# Side-chain swaps in a nanobody against a staphylococcal YueH-like protein

The target was a YueH-like family protein from Staphylococcus. Its site was a largely helical surface on which acidic side chains lay beside a hydrophobic patch.

Target sequence: MQIRHLPDDTRVYLHKDDQIHHYFVGIPDYNWSLELTTHVDTCEMKEEIIMHLFTIFDEQKCTQIATRVIEWIDEY

Starting nanobody (VHH) sequence: QVQLQESGGGLVQPGGSLRLSCAASGFTFSDYFMSWVRQAPGEGREWVSTISPRGRLSNYADSVKGRFTIARDNVKNTLYLLMDSLKSDDTAVYYCARGFYRDGNAEYWGQGTQVTVSS

Predicted starting complex, target first:
């Protein structure tokens, strides 16, 4: 389990579970979490993150969050 | 130069089906989320559905879930809305929008197509 921070200092929990082939992303301040399969490319992961955030935030914010999460996934 | 043109609306009886189409031009269609939004007479705009650029992910308003299907054809640059089990409450002008719909604000909209569900 990794703890990362968005530019506004919002805490993001990131975990890779190799046994079930997914990432878990949790953002408690948003009451939001998402499981992402590792069987798709990071472009598809980014789209999935955006799709699950757009009801909370505008397109710019959704894209900013998704971009950061993908950068952290790429660092795993 | 971005153009969105809806078609396929019409008069249908309750329980009927329609397929709406939206022809897109002036941008790289496959790079964008696309949405359907509707507006009933005298009401605000209501988000209906959104589909991801590759077409693998879609989401729906609770009022249409299970009855409507959003689809896209990235070769033909066309967005679709397949509407089944239509109800009178589905009567509205349906708009194709590029990007996410939020608070009635989309950067680019079509002219809309009228769907009327009436016995």
């Amino acid at each position: 389990m990794q703890i990362r921070h968005l530019p506004d200092d919002t805490r993001v929990y990131l975990h890779k579970d190799d046994q079930i082939h997914h990432y878990f992303v949790g953002i408690p301040d948003y009451n939001w979490s998402l499981e992402l399969t590792t069987h798709v490319d990071t472009c598809e992961m980014k789209e999935e993150i955006i799709m699950h955030l757009f009801t909370i935030f505008d397109e710019q914010k959704c894209t900013q969050i998704a971009t950061r999460v993908i950068e952290w996934i790429d660092e795993y | 130069q971005v153009q969105l043109q809806e078609s396929g609306g019409g008069l249908v009886q309750p329980g009927g089906s329609l397929r709406l189409s939206c022809a897109a031009s002036g941008f790289t269609f496959s790079d964008y989320f696309m949405s359907w939004v509707r507006q009933a007479p005298g009401e605000g705009r209501e988000w209906v559905s959104t589909i991801s650029p590759r077409g693998r992910l879609s989401n729906y308003a609770d009022s249409v879930k299970g009855r409507f299907t959003i689809a896209r054809d990235n070769v033909k640059n066309t967005l679709y809305l397949l509407m089944d089990s239509l109800k009178s409450d589905d009567t509205a002008v349906y708009y194709c929008a590029r990007g996410f719909y939020r608070d009635g604000n989309a950067e680019y909209w079509g002219q809309g197509t009228q769907v009327t569900v009436s016995s």

All structures and outcomes came from computed models of the interface, and none was measured. Residues were numbered sequentially along each chain, without an antibody numbering scheme.

In the starting model, the binder's CDR2 loop faced the target's acidic Asp41, Glu44, Glu47 and Glu48. Phe33 of CDR1 lay against target Glu47, Ile50 and Met51, while CDR3 reached target Ile50, Phe54, Phe57, Asp58 and Glu59.

## CDR3 and CDR1 at the hydrophobic patch

The first design combined Phe100→Leu and Tyr101→Val in CDR3, and the modelled interface improved over the start. Leu100 kept the contacts with target Phe54 and Glu59, gave up target Ile50 and formed a backbone hydrogen bond to that glutamate. Binder position 101 only grazed target Phe54 before and after. Neither swap could be credited alone, and both were carried forward.

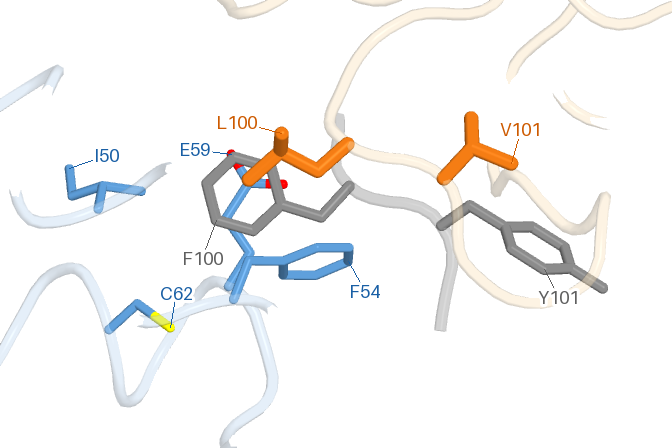
Phe100→Leu and Tyr101→Val are shown near target Ile50, Phe54 and Glu59, with old side chains gray, new ones orange and target residues blue. In every panel, a dashed line is a polar contact in that particular model; the text follows the consensus of the predictions, so the two can differ.

With Phe33→Tyr in CDR1 and Arg102→Lys in CDR3, the modelled interface deteriorated relative to the best design so far. Phe33 had touched the hydrophobic patch, and Arg102 had hydrogen-bonded to the backbone of target Phe54 and Phe57. The new design could not be placed reliably, so the separate costs of an added hydroxyl and a lost guanidinium group remained unknown. Both swaps were dropped.

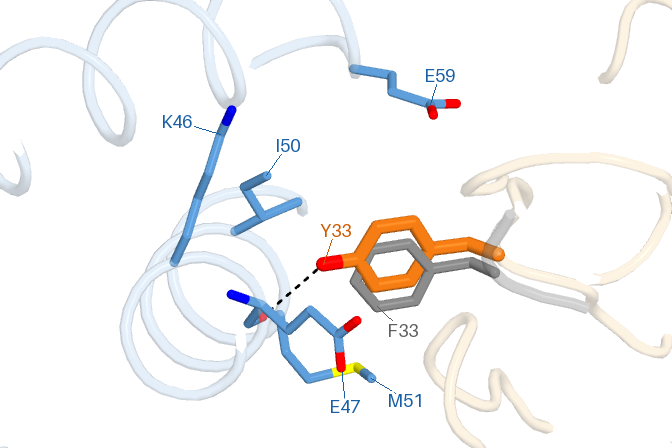
Phe33→Tyr is shown with target Lys46, Glu47, Ile50, Met51 and Glu59.

## CDR2 at the acidic surface

The CDR2 swap Arg54→Lys made the modelled interface deteriorate sharply. In the best design so far, the arginine rested against target Cys43, Glu44 and Glu47, whereas the lysine design had no dependable pose. Positive charge alone was apparently insufficient here.

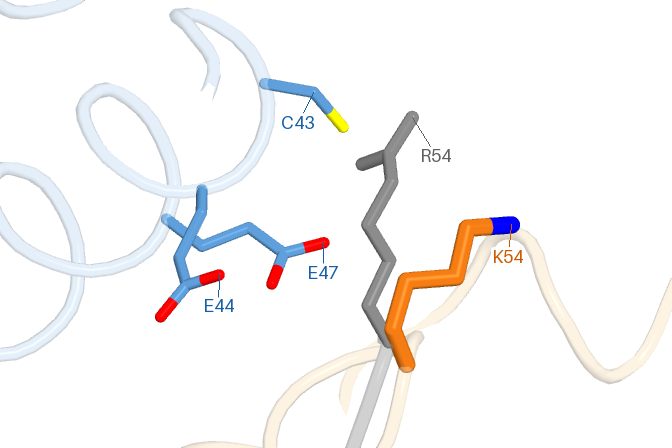
Arg54→Lys is shown beside target Cys43, Glu44 and Glu47.

Arg54→Val also brought a large deterioration of the modelled interface. No trustworthy arrangement replaced the arginine's contacts with target Cys43, Glu44 and Glu47. A branched, nonpolar side chain may have suited these acidic surroundings poorly, and the binder kept Arg54.

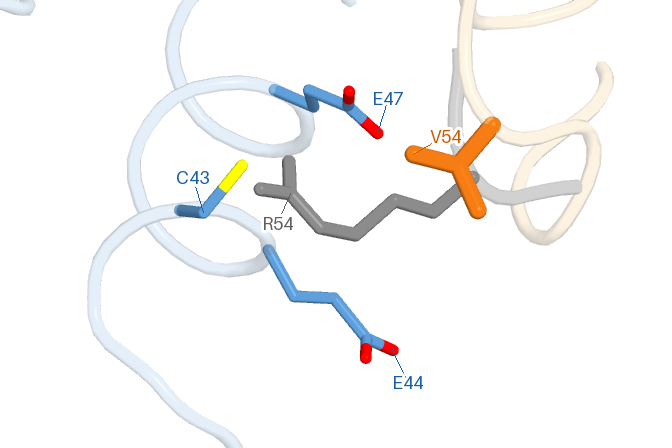
Arg54→Val is shown with target Cys43, Glu44 and Glu47.

## The binder loops along the target helix

After Phe33→Lys in CDR1, the modelled interface deteriorated greatly. The ring had covered target Glu47, Ile50 and Met51, but the lysine design's placement was uncertain. Despite the nearby acid, a flexible cation probably could not replace a broad hydrophobic face, and Phe33 stayed.

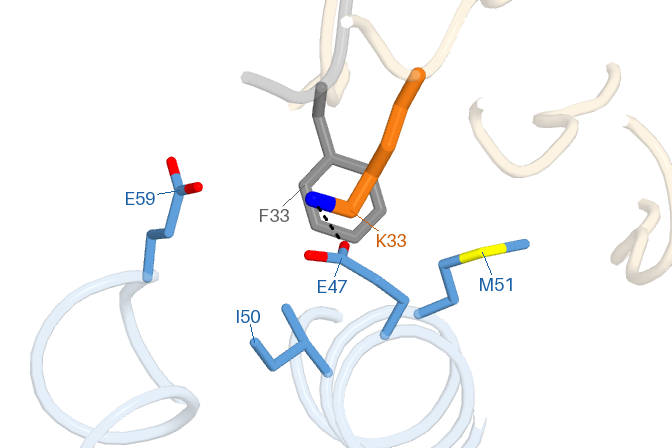
Phe33→Lys is shown among target Glu47, Ile50, Met51 and Glu59.

Arg54→His in CDR2 was paired with Leu100→Lys in CDR3, and the modelled interface deteriorated severely. Arg54 had adjoined target Glu44 and Glu47, and Leu100 had met target Phe54 and Glu59. A charge beside the target's aromatic ring may have been costly, but no reliable pose emerged and the two effects could not be separated. Neither swap was kept.

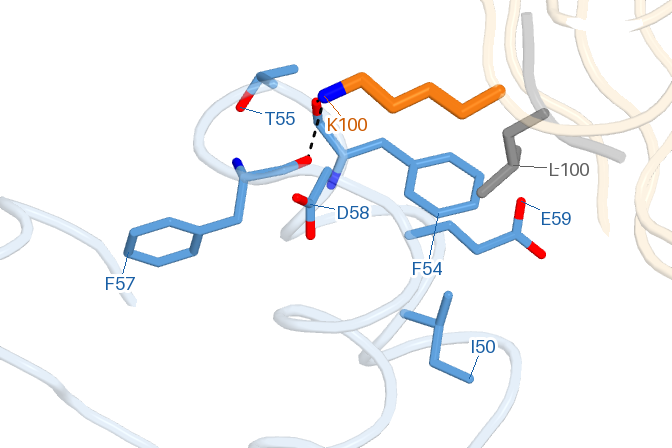
Leu100→Lys is shown near target Ile50, Phe54, Phe57 and Glu59.

A steep deterioration of the modelled interface followed Pro53→Asn in CDR2. The proline had leaned on target Glu47, and the asparagine design could not be positioned with confidence. Because proline restricts the backbone, its removal may have loosened the loop. The swap was discarded.

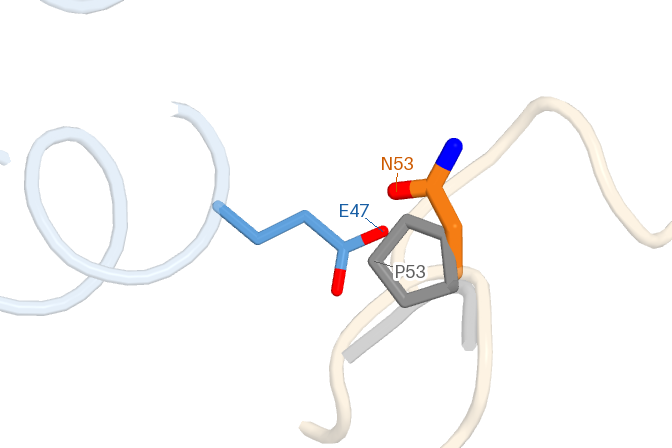
Pro53→Asn is shown next to target Glu47.

With Thr50→Ser in CDR2, the modelled interface improved. Both side chains made only marginal contact with target Met51, so local contacts did not explain the gain. Elsewhere, binder Leu100 reached target Met51 and binder Arg54 lost contact with target Glu44, suggesting that removing a methyl group let the loops settle differently. Ser50 entered the best design so far.

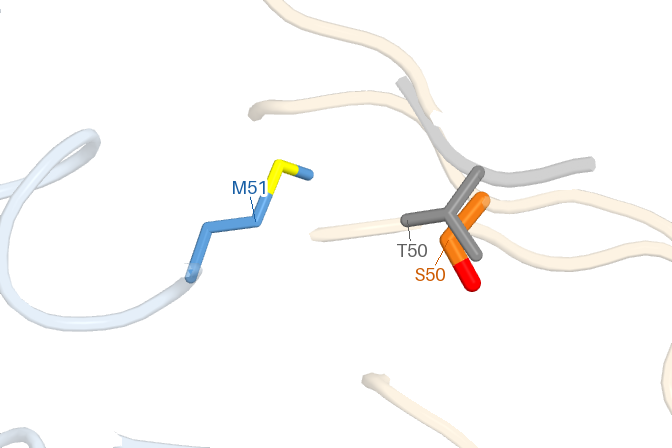
Thr50→Ser is shown beside target Met51.

## CDR3 at the target loop

Arg102→Trp caused the modelled interface to deteriorate. Arginine had touched target Phe54 and hydrogen-bonded to the backbone of target Phe54 and Phe57. Tryptophan instead lay against target Phe57 and Asp58 without those bonds. Added packing, including framework Trp47 against target Phe54, seemingly did not compensate, and Arg102 was retained.

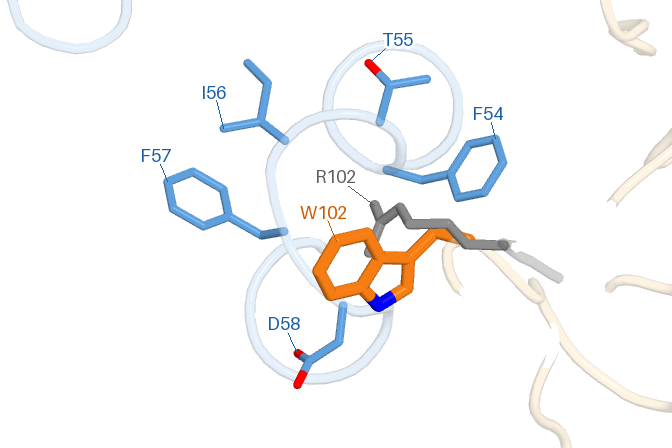
Arg102→Trp is shown along the target segment from Phe54 to Asp58.

## CDR1 and CDR2 around target Glu47 and Met51

When Phe33→Arg and Pro53→Lys were made together, the modelled interface deteriorated. Arg33 formed salt bridges with target Glu47 and Glu59 and still touched target Ile50, but lacked the ring's contact with target Met51. Lys53 stayed against target Glu47 and added a backbone hydrogen bond to it. The new polar contacts apparently did not offset the loss of aromatic packing, loop rigidity or both, and the pair was set aside.

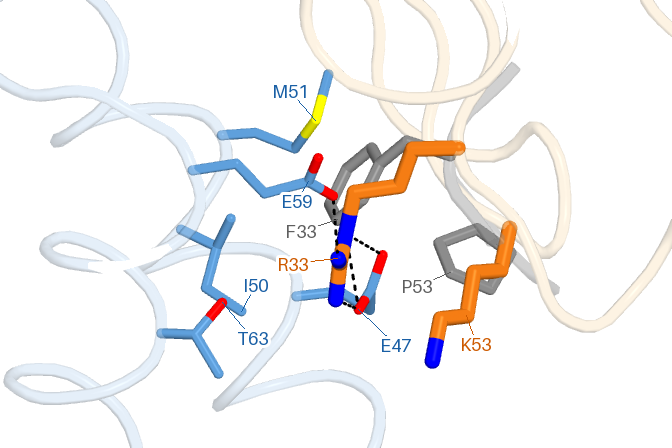
Phe33→Arg and Pro53→Lys are shown with target Glu47, Ile50, Met51 and Glu59.

The next design carried Arg54→Ser, and its modelled interface improved. In the best design so far, the arginine had formed a salt bridge with target Asp41 and touched target Glu47. Serine hydrogen-bonded to that glutamate through both backbone and side chain, while binder Arg56 took over the bridge to target Asp41. A short hydroxyl side chain may have offered a geometry that lysine, valine and histidine could not. Ser54 was carried forward.

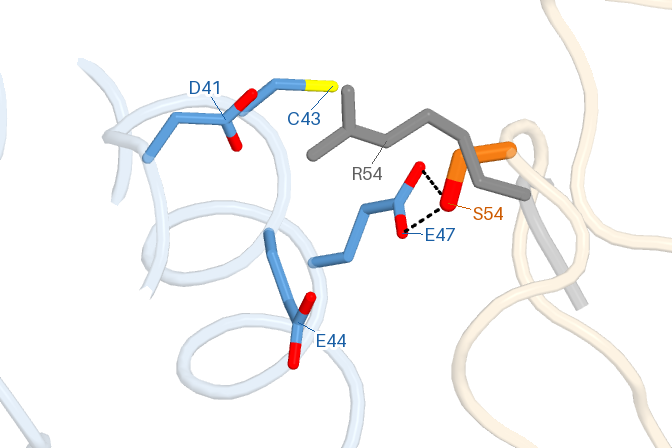
Arg54→Ser is shown among target Asp41, Cys43, Glu44 and Glu47.

The modelled interface deteriorated with Asn59→Val in CDR2. Both residues contacted target Met51 and nothing else was gained or lost, leaving the result unexplained by the contacts. The binder kept Asn59.

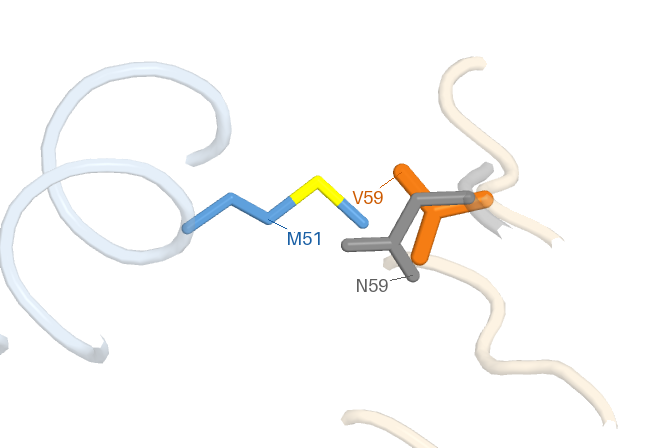
Asn59→Val is shown next to target Met51.

Phe33→Ile in CDR1 led to a large deterioration of the modelled interface. The phenylalanine had spanned target Glu47, Ile50 and Met51, whereas the isoleucine design found no convincing placement and was dropped. Hydrophobicity without the ring's reach and flat shape appeared insufficient.

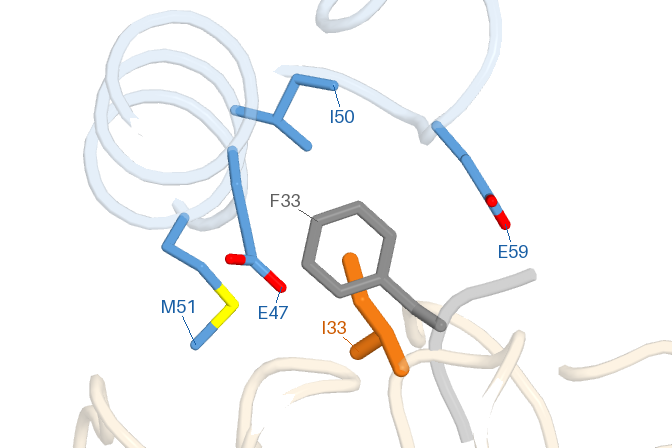
Phe33→Ile is shown with target Glu47, Ile50, Met51 and Glu59.

With Pro53→Lys on its own, the modelled interface deteriorated sharply. A backbone hydrogen bond to target Glu47 replaced the proline's packing there. Binder Arg56 lost its bridge to target Asp41, and binder Leu57 lost target Glu44 and Met51. As with asparagine, the result suggested that proline organized the surrounding loop, and it was retained.

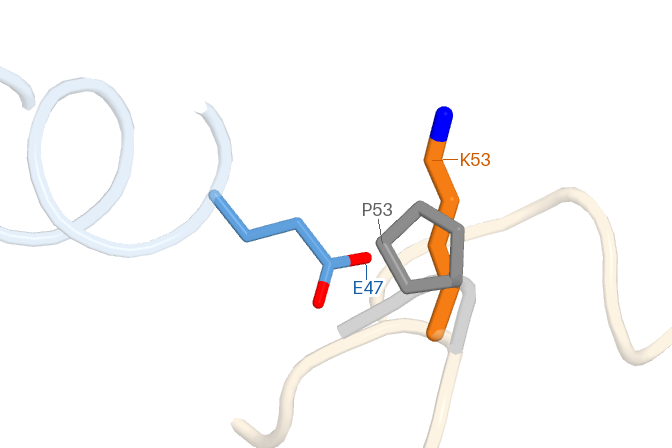
Pro53→Lys is shown beside target Glu47.

Phe33→Met made the modelled interface deteriorate severely. No reliable pose showed whether methionine could reproduce the ring's contacts with target Glu47, Ile50 and Met51. A flexible nonpolar chain of similar size seemed a poor substitute for a rigid ring, and the swap was not kept.

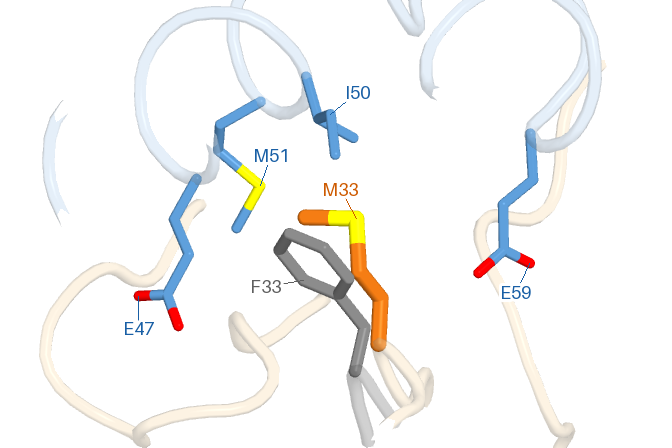
Phe33→Met is shown near target Glu47, Ile50, Met51 and Glu59.

Following Ser52→Ile in CDR2, the modelled interface deteriorated greatly. Serine had hydrogen-bonded to target Glu47, while isoleucine touched target Glu44, Glu47 and Met51 without that bond. Binder Ser54 also lost its hydrogen bonds to target Glu47, and binder Arg56 its bridge to target Asp41. The added bulk probably disrupted this polar network, and Ser52 stayed.

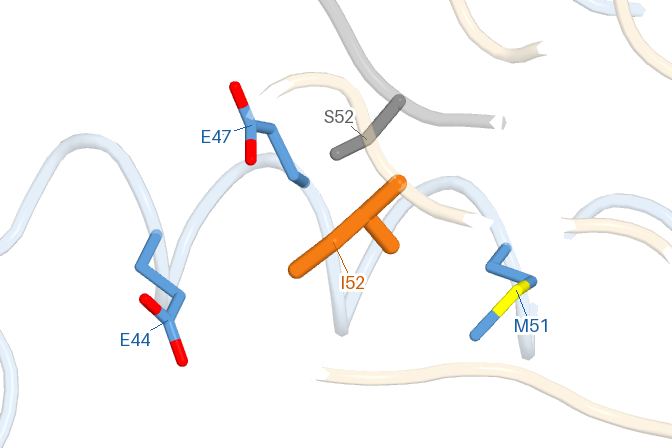
Ser52→Ile is shown among target Glu44, Glu47 and Met51.

Combining Phe33→Asn with Asn59→Leu produced a steep deterioration of the modelled interface. Asn33 hydrogen-bonded to target Glu59 but made none of the ring's contacts, while binder Leu59 touched target Met51 as asparagine had. Lost aromatic packing was a plausible cause, although neither swap was tested alone. Both were discarded.

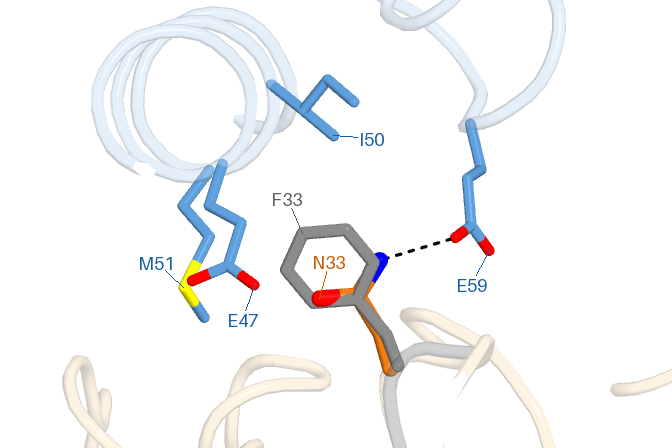
Phe33→Asn is shown with target Glu47, Ile50, Met51 and Glu59.

## The edge of CDR1 and the CDR3 contact

Thr28→Pro in CDR1 accompanied Leu100→Phe in CDR3, and the modelled interface deteriorated sharply. Binder position 28 had no persistent target contact in either form. Phe100 kept the contact with target Phe54 and the backbone hydrogen bond to target Glu59, but traded packing against that glutamate for target Met51. The larger ring, a proline-induced change in CDR1 or both could have been responsible, and neither swap was kept.

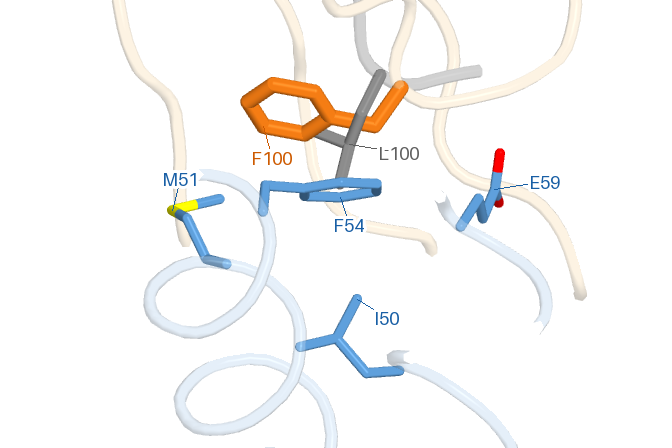
Leu100→Phe is shown near target Ile50, Met51, Phe54 and Glu59.

## The whole interface

The best design overall carried Thr50→Ser, Arg54→Ser, Phe100→Leu and Tyr101→Val. Its modelled interface was greatly improved over the start and was predicted with confidence.

Final nanobody sequence: QVQLQESGGGLVQPGGSLRLSCAASGFTFSDYFMSWVRQAPGEGREWVSSISPSGRLSNYADSVKGRFTIARDNVKNTLYLLMDSLKSDDTAVYYCARGLVRDGNAEYWGQGTQVTVSS

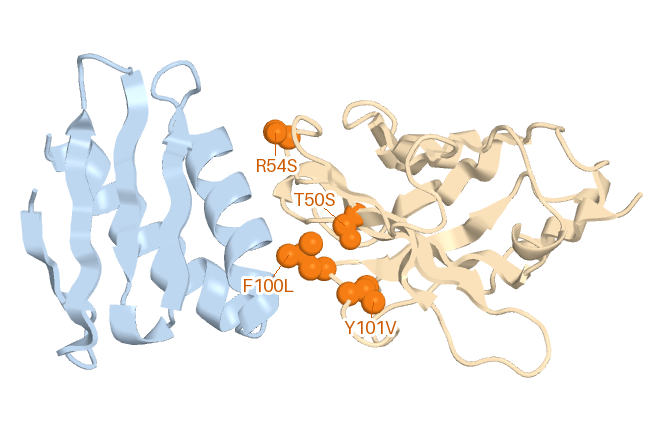
The final complex is shown with the target pale blue, the binder pale orange and the side chains that differ from the start as orange spheres.

At the target's hydrophobic patch, the predictions favored phenylalanine at binder position 33, across target Glu47, Ile50 and Met51. In CDR3 they favored Leu100, introduced together with Val101, against target Phe54 and Glu59, and Arg102 as a hydrogen-bond donor to the target backbone.

At the acidic surface, they favored small hydroxyl side chains at binder positions 52 and 54, bonded to target Glu47 on either side of a rigid Pro53. Binder Arg56 supplied salt bridges to target Asp41 and Glu44, and binder Leu57 lay along the helix, though neither was varied. Near target Met51, serine was preferred to threonine at binder position 50, and asparagine to valine at 59.

The predictions disfavored replacing the binder's Phe33, Pro53 or Arg102, placing branched hydrophobic residues at 52 or 54, and relying on positive charge simply because the site was acidic.